Our target is a NIPSNAP domain-containing protein from Pseudomonadota. The site we'll be looking at is part helix and part strand: the helical side offers acidic groups and small residues, and the strands offer aromatic rings and arginines. All the structures and binding effects I'll describe were computed, and none was measured.

Here is the target: MFISNWIFRSAPGTQAQVLEDSQDYKRLWEKHGANECHLFTIQGGDMGCMSFIAQFDSAEAFGKTNDSIAVDPEFQALVAKTASLGGQWVRHNLARAVF

And here is the starting design, an 84-residue minibinder: MTIEEFAFTEDVEEVAEEAYYEFHDLGEFGDSEDAALSFLRGFLRSYYFFELGLSPADADKGVDASNEPVKALIKRLFAEVRAQ

Structure prediction before any mutation:
Amino acid sequence: MFISNWIFRSAPGTQAQVLEDSQDYKRLWEKHGANECHLFTIQGGDMGCMSFIAQFDSAEAFGKTNDSIAVDPEFQALVAKTASLGGQWVRHNLARAVF
Amino acid sequence: MTIEEFAFTEDVEEVAEEAYYEFHDLGEFGDSEDAALSFLRGFLRSYYFFELGLSPADADKGVDASNEPVKALIKRLFAEVRAQ
């Protein structure tokens, strides 16, 4: 199992809209090849952040899905919408399951 | 700075090579150069955006400009592993 994890901090007053938009991120990532996606509000450590996780069969599957979604106009519009809300993309982690 | 100034410089190549070895040493690519290419394109898109601070559009251009150098890097690294 390979995962991609995007950590995001919403601007004050925008969390509800970001949570709503995360359903569209989930649908689009799964449409293009992610197995499953989940959104977390982080309750310790990176307080005030959210974590969006997409699961893939492999690093190759992540790469192919990333290429496919990057040119989707709906995804591009969604990314632009997220940017317009004034939040911060904090970090992107790529991880492989050891077990 | 321009895409040509950021796209696949020596510093970017070093980071890509390190990412390749981390996942290759864990058996992630097997013998597939296409698997390595697919992964490294996704890795570099993220690197251009998060680490180099490029816009999403410029990160996409950076990945495209890196495509041929990344293919060359992959062929070299696979050849080095097989020569051992």
């Amino acid at each position: 199992m390979f995962i991609s994890n995007w950590i995001f901090r919403s601007a004050p007053g925008t969390q509800a809209q970001v949570l709503e938009d995360s359903q569209d991120y989930k649908r689009l990532w799964e449409k293009h090849g992610a197995n499953e996606c989940h959104l977390f509000t982080i309750q310790g450590g990176d307080m005030g952040c959210m974590s969006f996780i997409a699961q893939f069969d492999s690093a190759e599957a992540f790469g192919k899905t990333n290429d496919s979604i990057a040119v989707d106009p709906e995804f591009q519009a969604l990314v632009a919408k997220t940017a317009s809300l004034g939040g911060q993309w904090v970090r992107h982690n790529l991880a492989r399951a050891v077990f | 700075m321009t895409i040509e100034e950021f796209a696949f410089t020596e510093d970017v190549e070093e980071v890509a090579e390190e990412a390749y070895y981390e996942f290759h040493d864990l058996g992630e690519f097997g013998d597939s150069e296409d698997a390595a290419l697919s992964f490294l394109r996704g890795f570099l898109r993220s690197y251009y955006f998060f680490e180099l601070g490029l816009s999403p559009a410029d990160a996409d251009k950076g990945v495209d400009a890196s495509n041929e150098p990344v293919k060359a890097l992959i062929k070299r690294l696979f050849a080095e592993v097989r020569a051992q």

The binder met the target mainly through its second helix, with help from the first helix and the loop between them. Each mutant was made from the running best and compared with it.

We begin with F23M, in the binder's first helix. With the starting design as the baseline, it raised predicted affinity greatly. Phe23 had rested against the target's Phe2, and methionine kept that contact while also reaching the target's Arg96. Nearby, the backbone of binder Leu26 gained a hydrogen bond to Arg96, and binder Asp34 formed a salt bridge with target Lys64, although it also approached the like-charged target Glu60. A flexible side chain may have let the surfaces settle together better than a rigid ring did. This mutant became the running best.

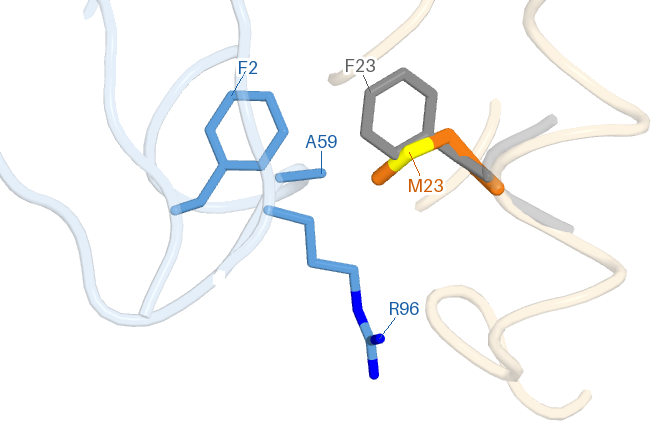
F23M beside target Phe2, Ala59 and Arg96, with the old side chain in gray, the new one in orange and target residues in blue. In every panel, a dashed line is a polar contact in that particular model; a bond that most other predictions lack is treated as absent in the text.

Against the running best, the E28S and F50G double mutant lost heavily on predicted affinity. In the binder's loop, Glu28 had hydrogen-bonded to the backbone of target Ala59 and paired with target Arg96. On the second helix, Phe50 had nestled among the target's Trp6, Trp89, Arg91 and His92. The mutant could not be placed reliably on the target, and either loss might have been responsible. Neither mutation was kept.

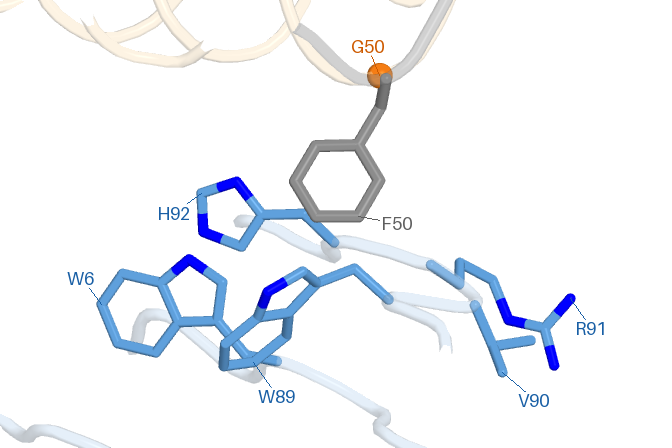
F50G, with the mutant laid onto the earlier design's pose, near target Trp6, Trp89, Val90, Arg91 and His92.

S38A and D60N were evaluated together, and the predicted effect on binding was strongly favorable. On the second helix, Ala38 lay against target Glu60 and Gly63, as serine had. On the third, the binder's Asp60 had only grazed target Ala70, whereas asparagine hydrogen-bonded to its backbone. Binder Arg45 also settled against Ala70, while binder Asp34 lost both its repulsion and its salt bridge. Alanine suits helices, and asparagine can donate a hydrogen bond where aspartate cannot, so either might have helped. Both were carried into the new running best.

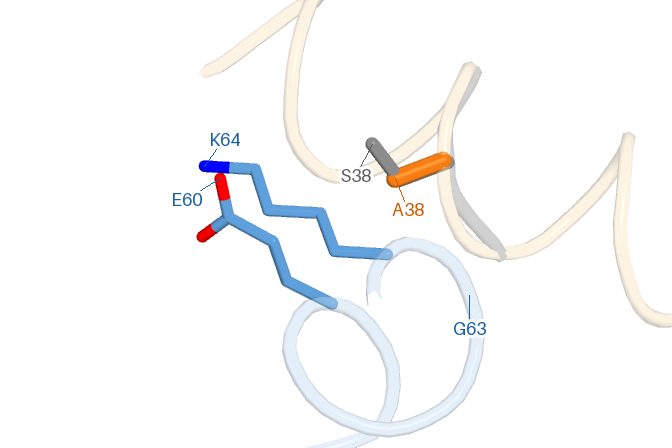
S38A with target Glu60, Gly63 and Lys64.

The modelled interaction between the target and the L26A mutant was essentially unaffected. Alanine at this first-helix position still touched target Arg96, but the backbone hydrogen bond went, as did the salt bridge from binder Glu28. That suggests neither link to Arg96 was indispensable. The running best kept its leucine.

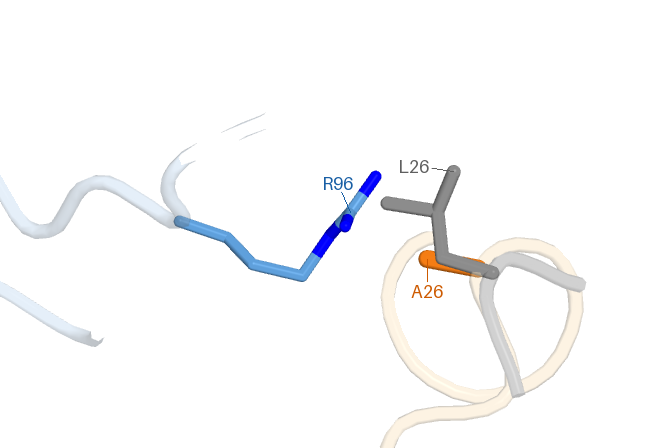
L26A beside target Arg96.

The A35K mutation, on the second helix, left predicted affinity about where it was. Lysine leaned on target Glu60 as alanine had, and binder Ala38 lost touch with target Gly63. You might expect a lysine beside a glutamate to form a salt bridge, but none appeared, and the mutation was not kept.

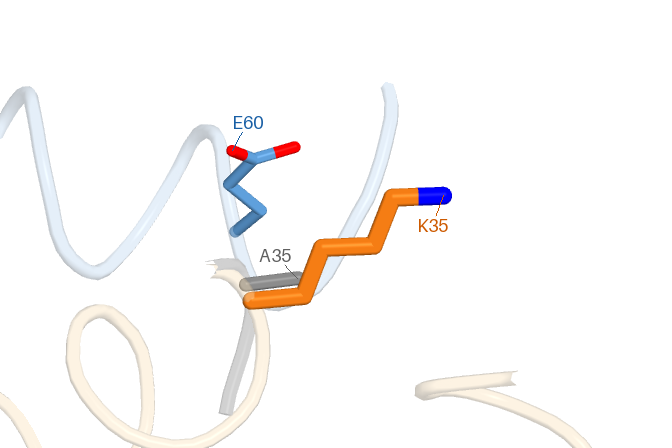
A35K beside target Glu60.

With the running best as the baseline, A35N lowered predicted affinity. Asparagine maintained the contact with target Glu60 and added a hydrogen bond to it. A polar group must give up water to make such a bond, and perhaps that exchange did not pay here.

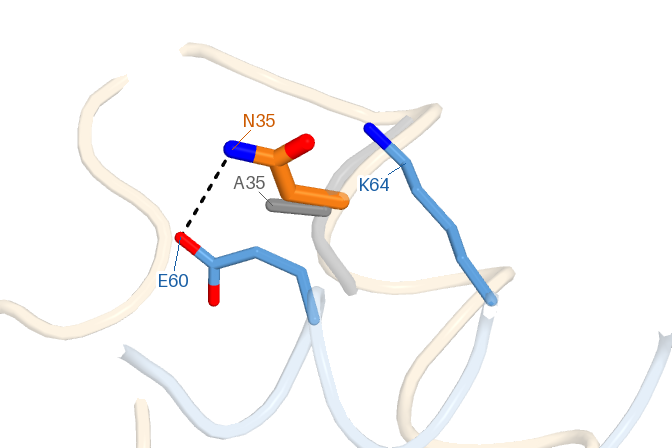
A35N with target Glu60 and Lys64.

The G42M mutant lost to the running best by a wide margin on computed affinity. Gly42, in the middle of the second helix, had just brushed target Phe62 and Asn66. With methionine there, no dependable bound arrangement emerged. My reading is that the helix passed too close to the target to leave room for a long side chain.

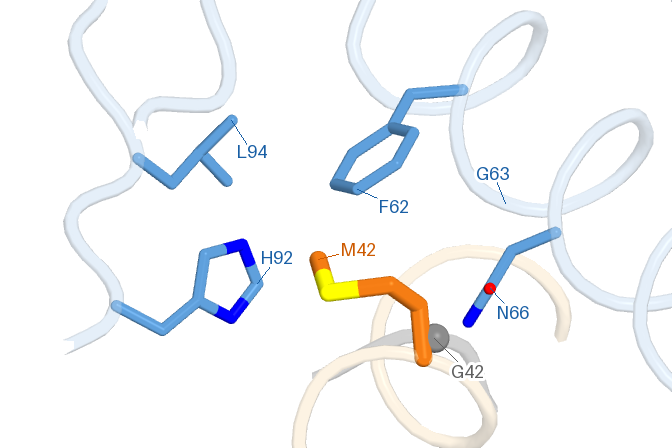
G42M with target Phe62, Gly63, Asn66, His92 and Leu94.

When A35Y was evaluated for its effect on binding, the prediction was strongly unfavorable. Tyrosine reached target Ala59 as well as Glu60. Meanwhile, binder Met23 came away from target Phe2, and the hydrogen bonds from binder Leu26 to target Arg96 and from binder Glu28 to target Ala59 disappeared. The ring seems to have made room for itself at its neighbors' expense.

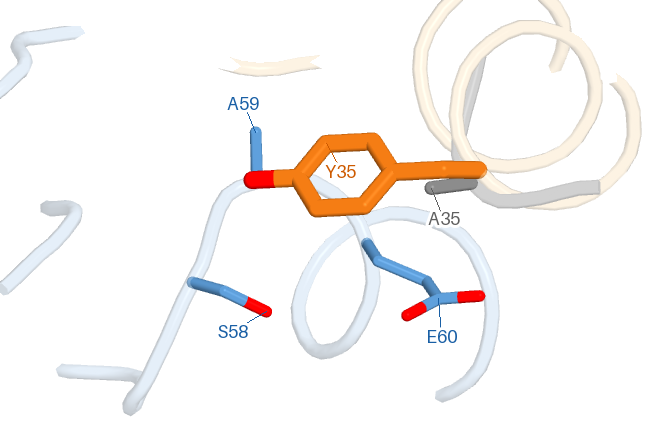
A35Y with target Ser58, Ala59 and Glu60.

With E28W, the predicted interaction with the target suffered. Tryptophan in the binder's loop lay against target Ser58 and Arg96, but it gave up glutamate's salt bridge and its packing and hydrogen bond at target Ala59. Since the salt bridge had vanished harmlessly in L26A, I suspect the hold on Ala59 mattered more.

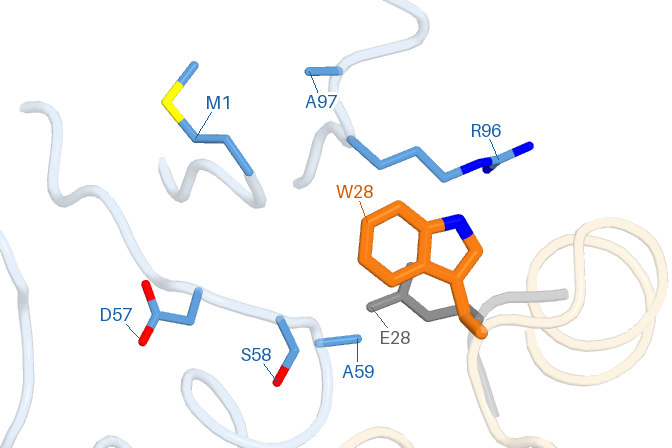
E28W among target residues including Ser58, Ala59 and Arg96.

The A35H mutation compromised predicted affinity. Like asparagine, histidine added a hydrogen bond to the existing contact with target Glu60, and elsewhere binder Phe43 met target Leu94. These gains don't explain the decline, but they remind us that an added contact need not improve a design.

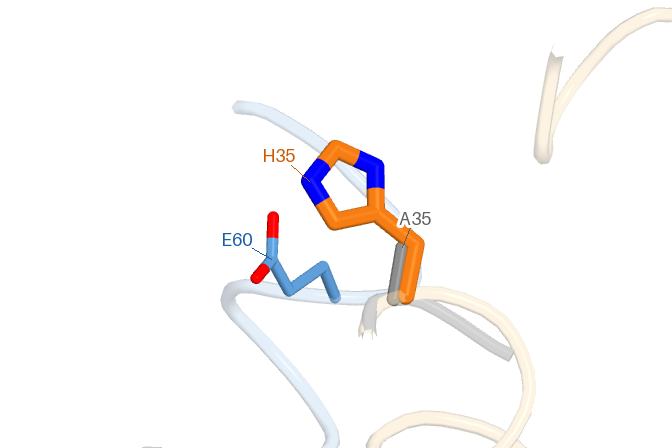
A35H beside target Glu60.

Relative to the running best, F39L sharply lowered expected affinity. Phe39 had extended from the second helix to target Phe2 and Ala59, spanning the strand and helical sides of the site. The leucine mutant yielded no trustworthy model of the complex. Leucine is hydrophobic too, so the ring's size and flat shape were probably what counted.

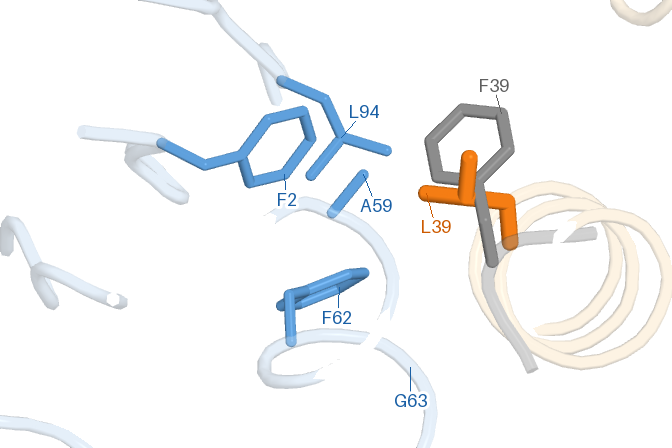
F39L with target Phe2, Ala59, Phe62, Gly63 and Leu94.

Against the running best, the A57E mutant tied on predicted affinity. Neither alanine nor glutamate at this third-helix position made lasting contact with the target. Binder Phe43 again picked up target Leu94, without evident benefit, and the running best stayed as it was.

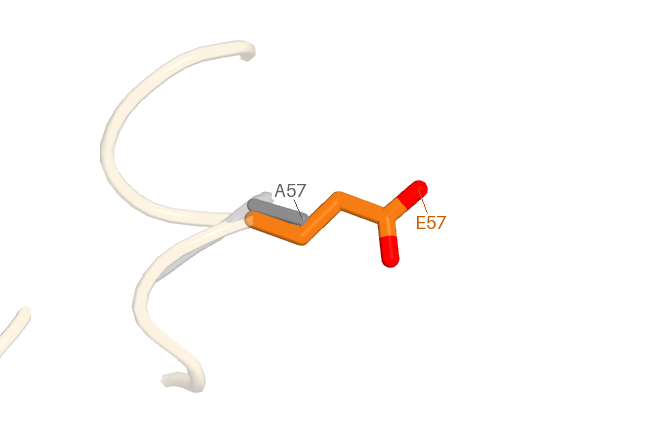
A57E, with no target residue close enough to be drawn.

M23L and S46I were evaluated as a pair, and the computed effect on binding was neutral. Binder Leu23 preserved methionine's contact with target Phe2 and also touched Arg96. On the second helix, Ser46 had hydrogen-bonded to target His92. Isoleucine traded that bond for broader packing against the target's Trp6, Phe62, His92 and Leu94, and binder Phe49 also reached Trp6. The trade may have been even, or the mutations may have offset each other. Neither was carried forward.

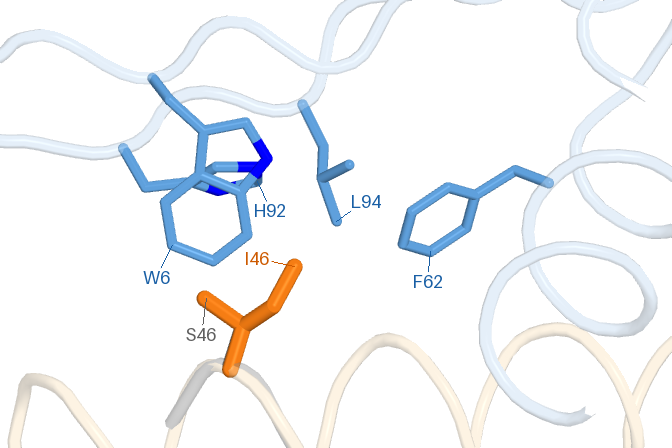
S46I with target Trp6, Phe62, His92 and Leu94.

The modelled interaction between the target and the A38Y and N60K double mutant suffered. Binder Tyr38 added target Lys64 to alanine's contacts, while binder Lys60 lost the hydrogen bond to target Ala70 and merely skimmed Val71. Binder Arg45 also lost its hydrogen bond to target Asn66 and its contact with Ala70. Bulk at one position or the missing amide at the other could have loosened this region.

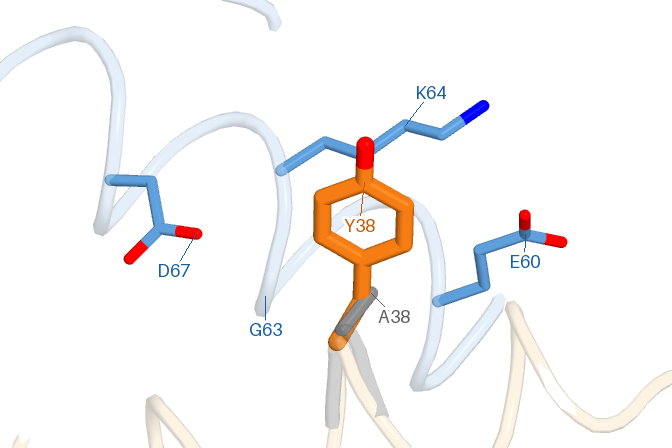
A38Y with target Glu60, Gly63, Lys64 and Asp67.

Together, the R45Q and F50Q mutations severely compromised predicted affinity. Binder Arg45 had engaged target Asn66 and Ala70 and formed a salt bridge with Asp67, whereas glutamine made only glancing contacts. Binder Gln50 touched target His92 and hydrogen-bonded to its backbone, but abandoned the target's Trp6, Trp89, Val90 and Arg91. Binder Asn60 lost its bond to Ala70 too, though binder Phe49 gained Trp6. A charge pair and aromatic packing went at once, so I can't divide the blame.

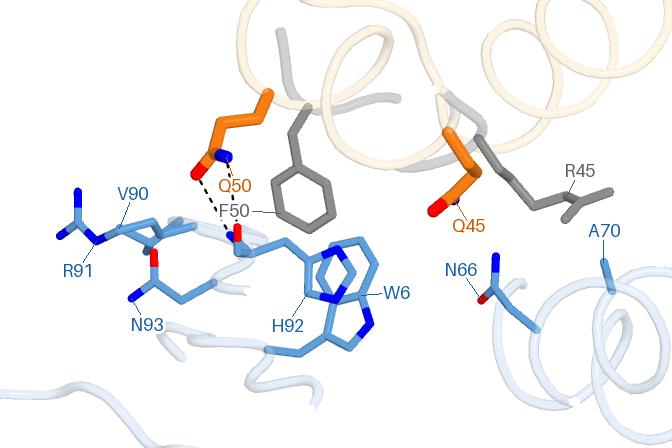
R45Q and F50Q among target residues including Trp6, Asn66, Ala70 and His92.

With the running best as the baseline, Y20W raised predicted affinity. Neither tyrosine nor tryptophan at this first-helix position touched the target consistently, so the contacts don't explain the gain. The larger ring might have steadied the binder's own fold, but that is conjecture. This mutant became the running best.

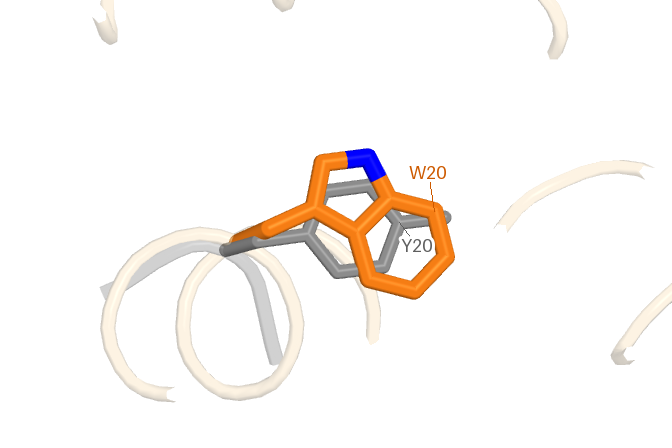
Y20W, with no target residue near enough to be shown.

Against that running best, the E28Q mutant lost on predicted affinity. Glutamine still touched target Arg96, but the salt bridge and the hold on target Ala59 were gone, along with binder Leu26's backbone hydrogen bond. Glutamine is nearly the same size as glutamate, which points to the carboxylate as the group that positioned this loop.

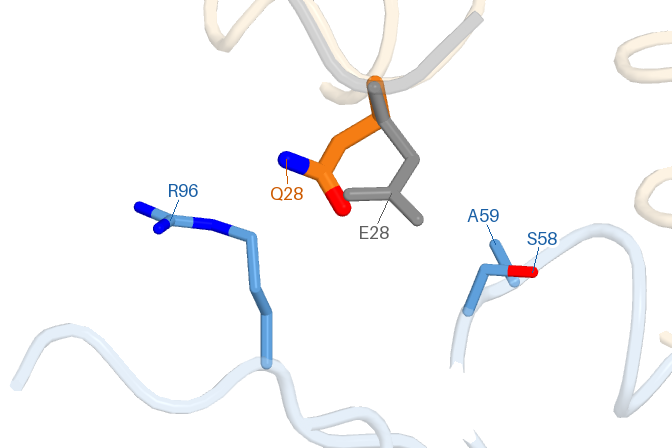
E28Q with target Ser58, Ala59 and Arg96.

L26Y and A35R were evaluated together, and the predicted effect on binding was neutral. Binder Tyr26 stayed against target Arg96 without the backbone hydrogen bond, and binder Glu28 lost its salt bridge. Binder Arg35 added a salt bridge to target Glu60, which alanine had simply rested against. These changes may have cancelled, or each may have mattered little. Neither mutation was kept.

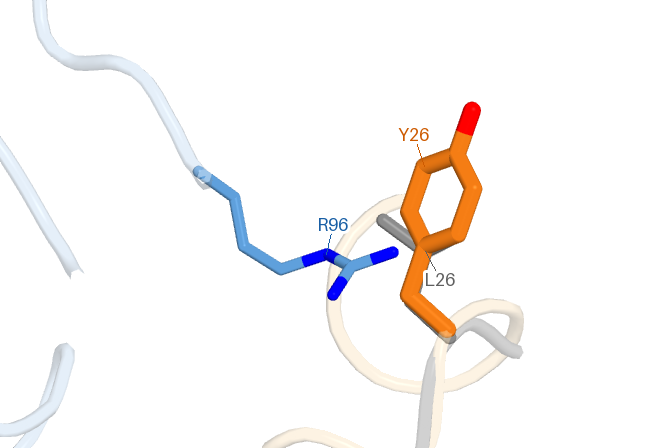
L26Y beside target Arg96.

The best design overall therefore carried Y20W, F23M, S38A and D60N, and it ranked far above the start in predicted binding.

Here is its sequence: MTIEEFAFTEDVEEVAEEAWYEMHDLGEFGDSEDAALAFLRGFLRSYYFFELGLSPADANKGVDASNEPVKALIKRLFAEVRAQ

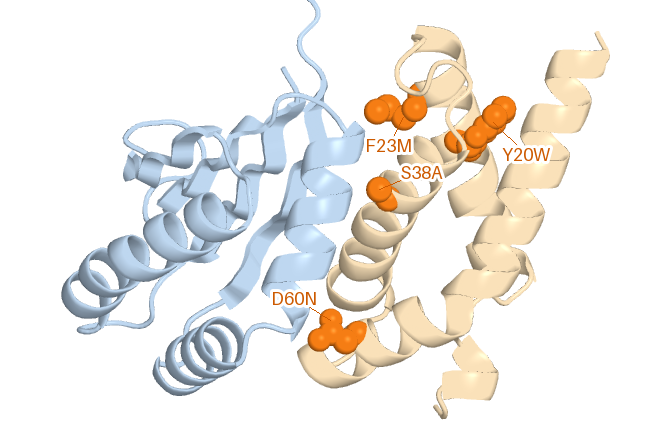
The whole final complex, with the target in pale blue, the binder in pale orange and the side chains that differ from the start as orange spheres.

So what does this target want from a binder? The predictions favor a helix with aromatic anchors: Phe39 against target Phe2 and Ala59, and Phe50 against target Trp6, Trp89 and His92. Between them, binder Arg41 and Arg45 pair with target Asp67, though Phe50 and Arg45 were only changed in double mutants and Arg41 was never varied. Beside that helix, they favor methionine over phenylalanine at binder position 23, a glutamate at 28 to hold the backbone of target Ala59, and tryptophan at 20, off the interface. Alanine at 38 and asparagine at 60 were favored as a pair.

They argue against putting bulk at binder Gly42, shrinking Phe39, or replacing the carboxylate at 28. At binder position 35, alanine was enough: flexible, positively charged side chains were tolerated beside target Glu60, while asparagine, histidine and especially tyrosine were disfavored despite their added contacts. Binder positions 26 and 57 offered the clearest room to vary.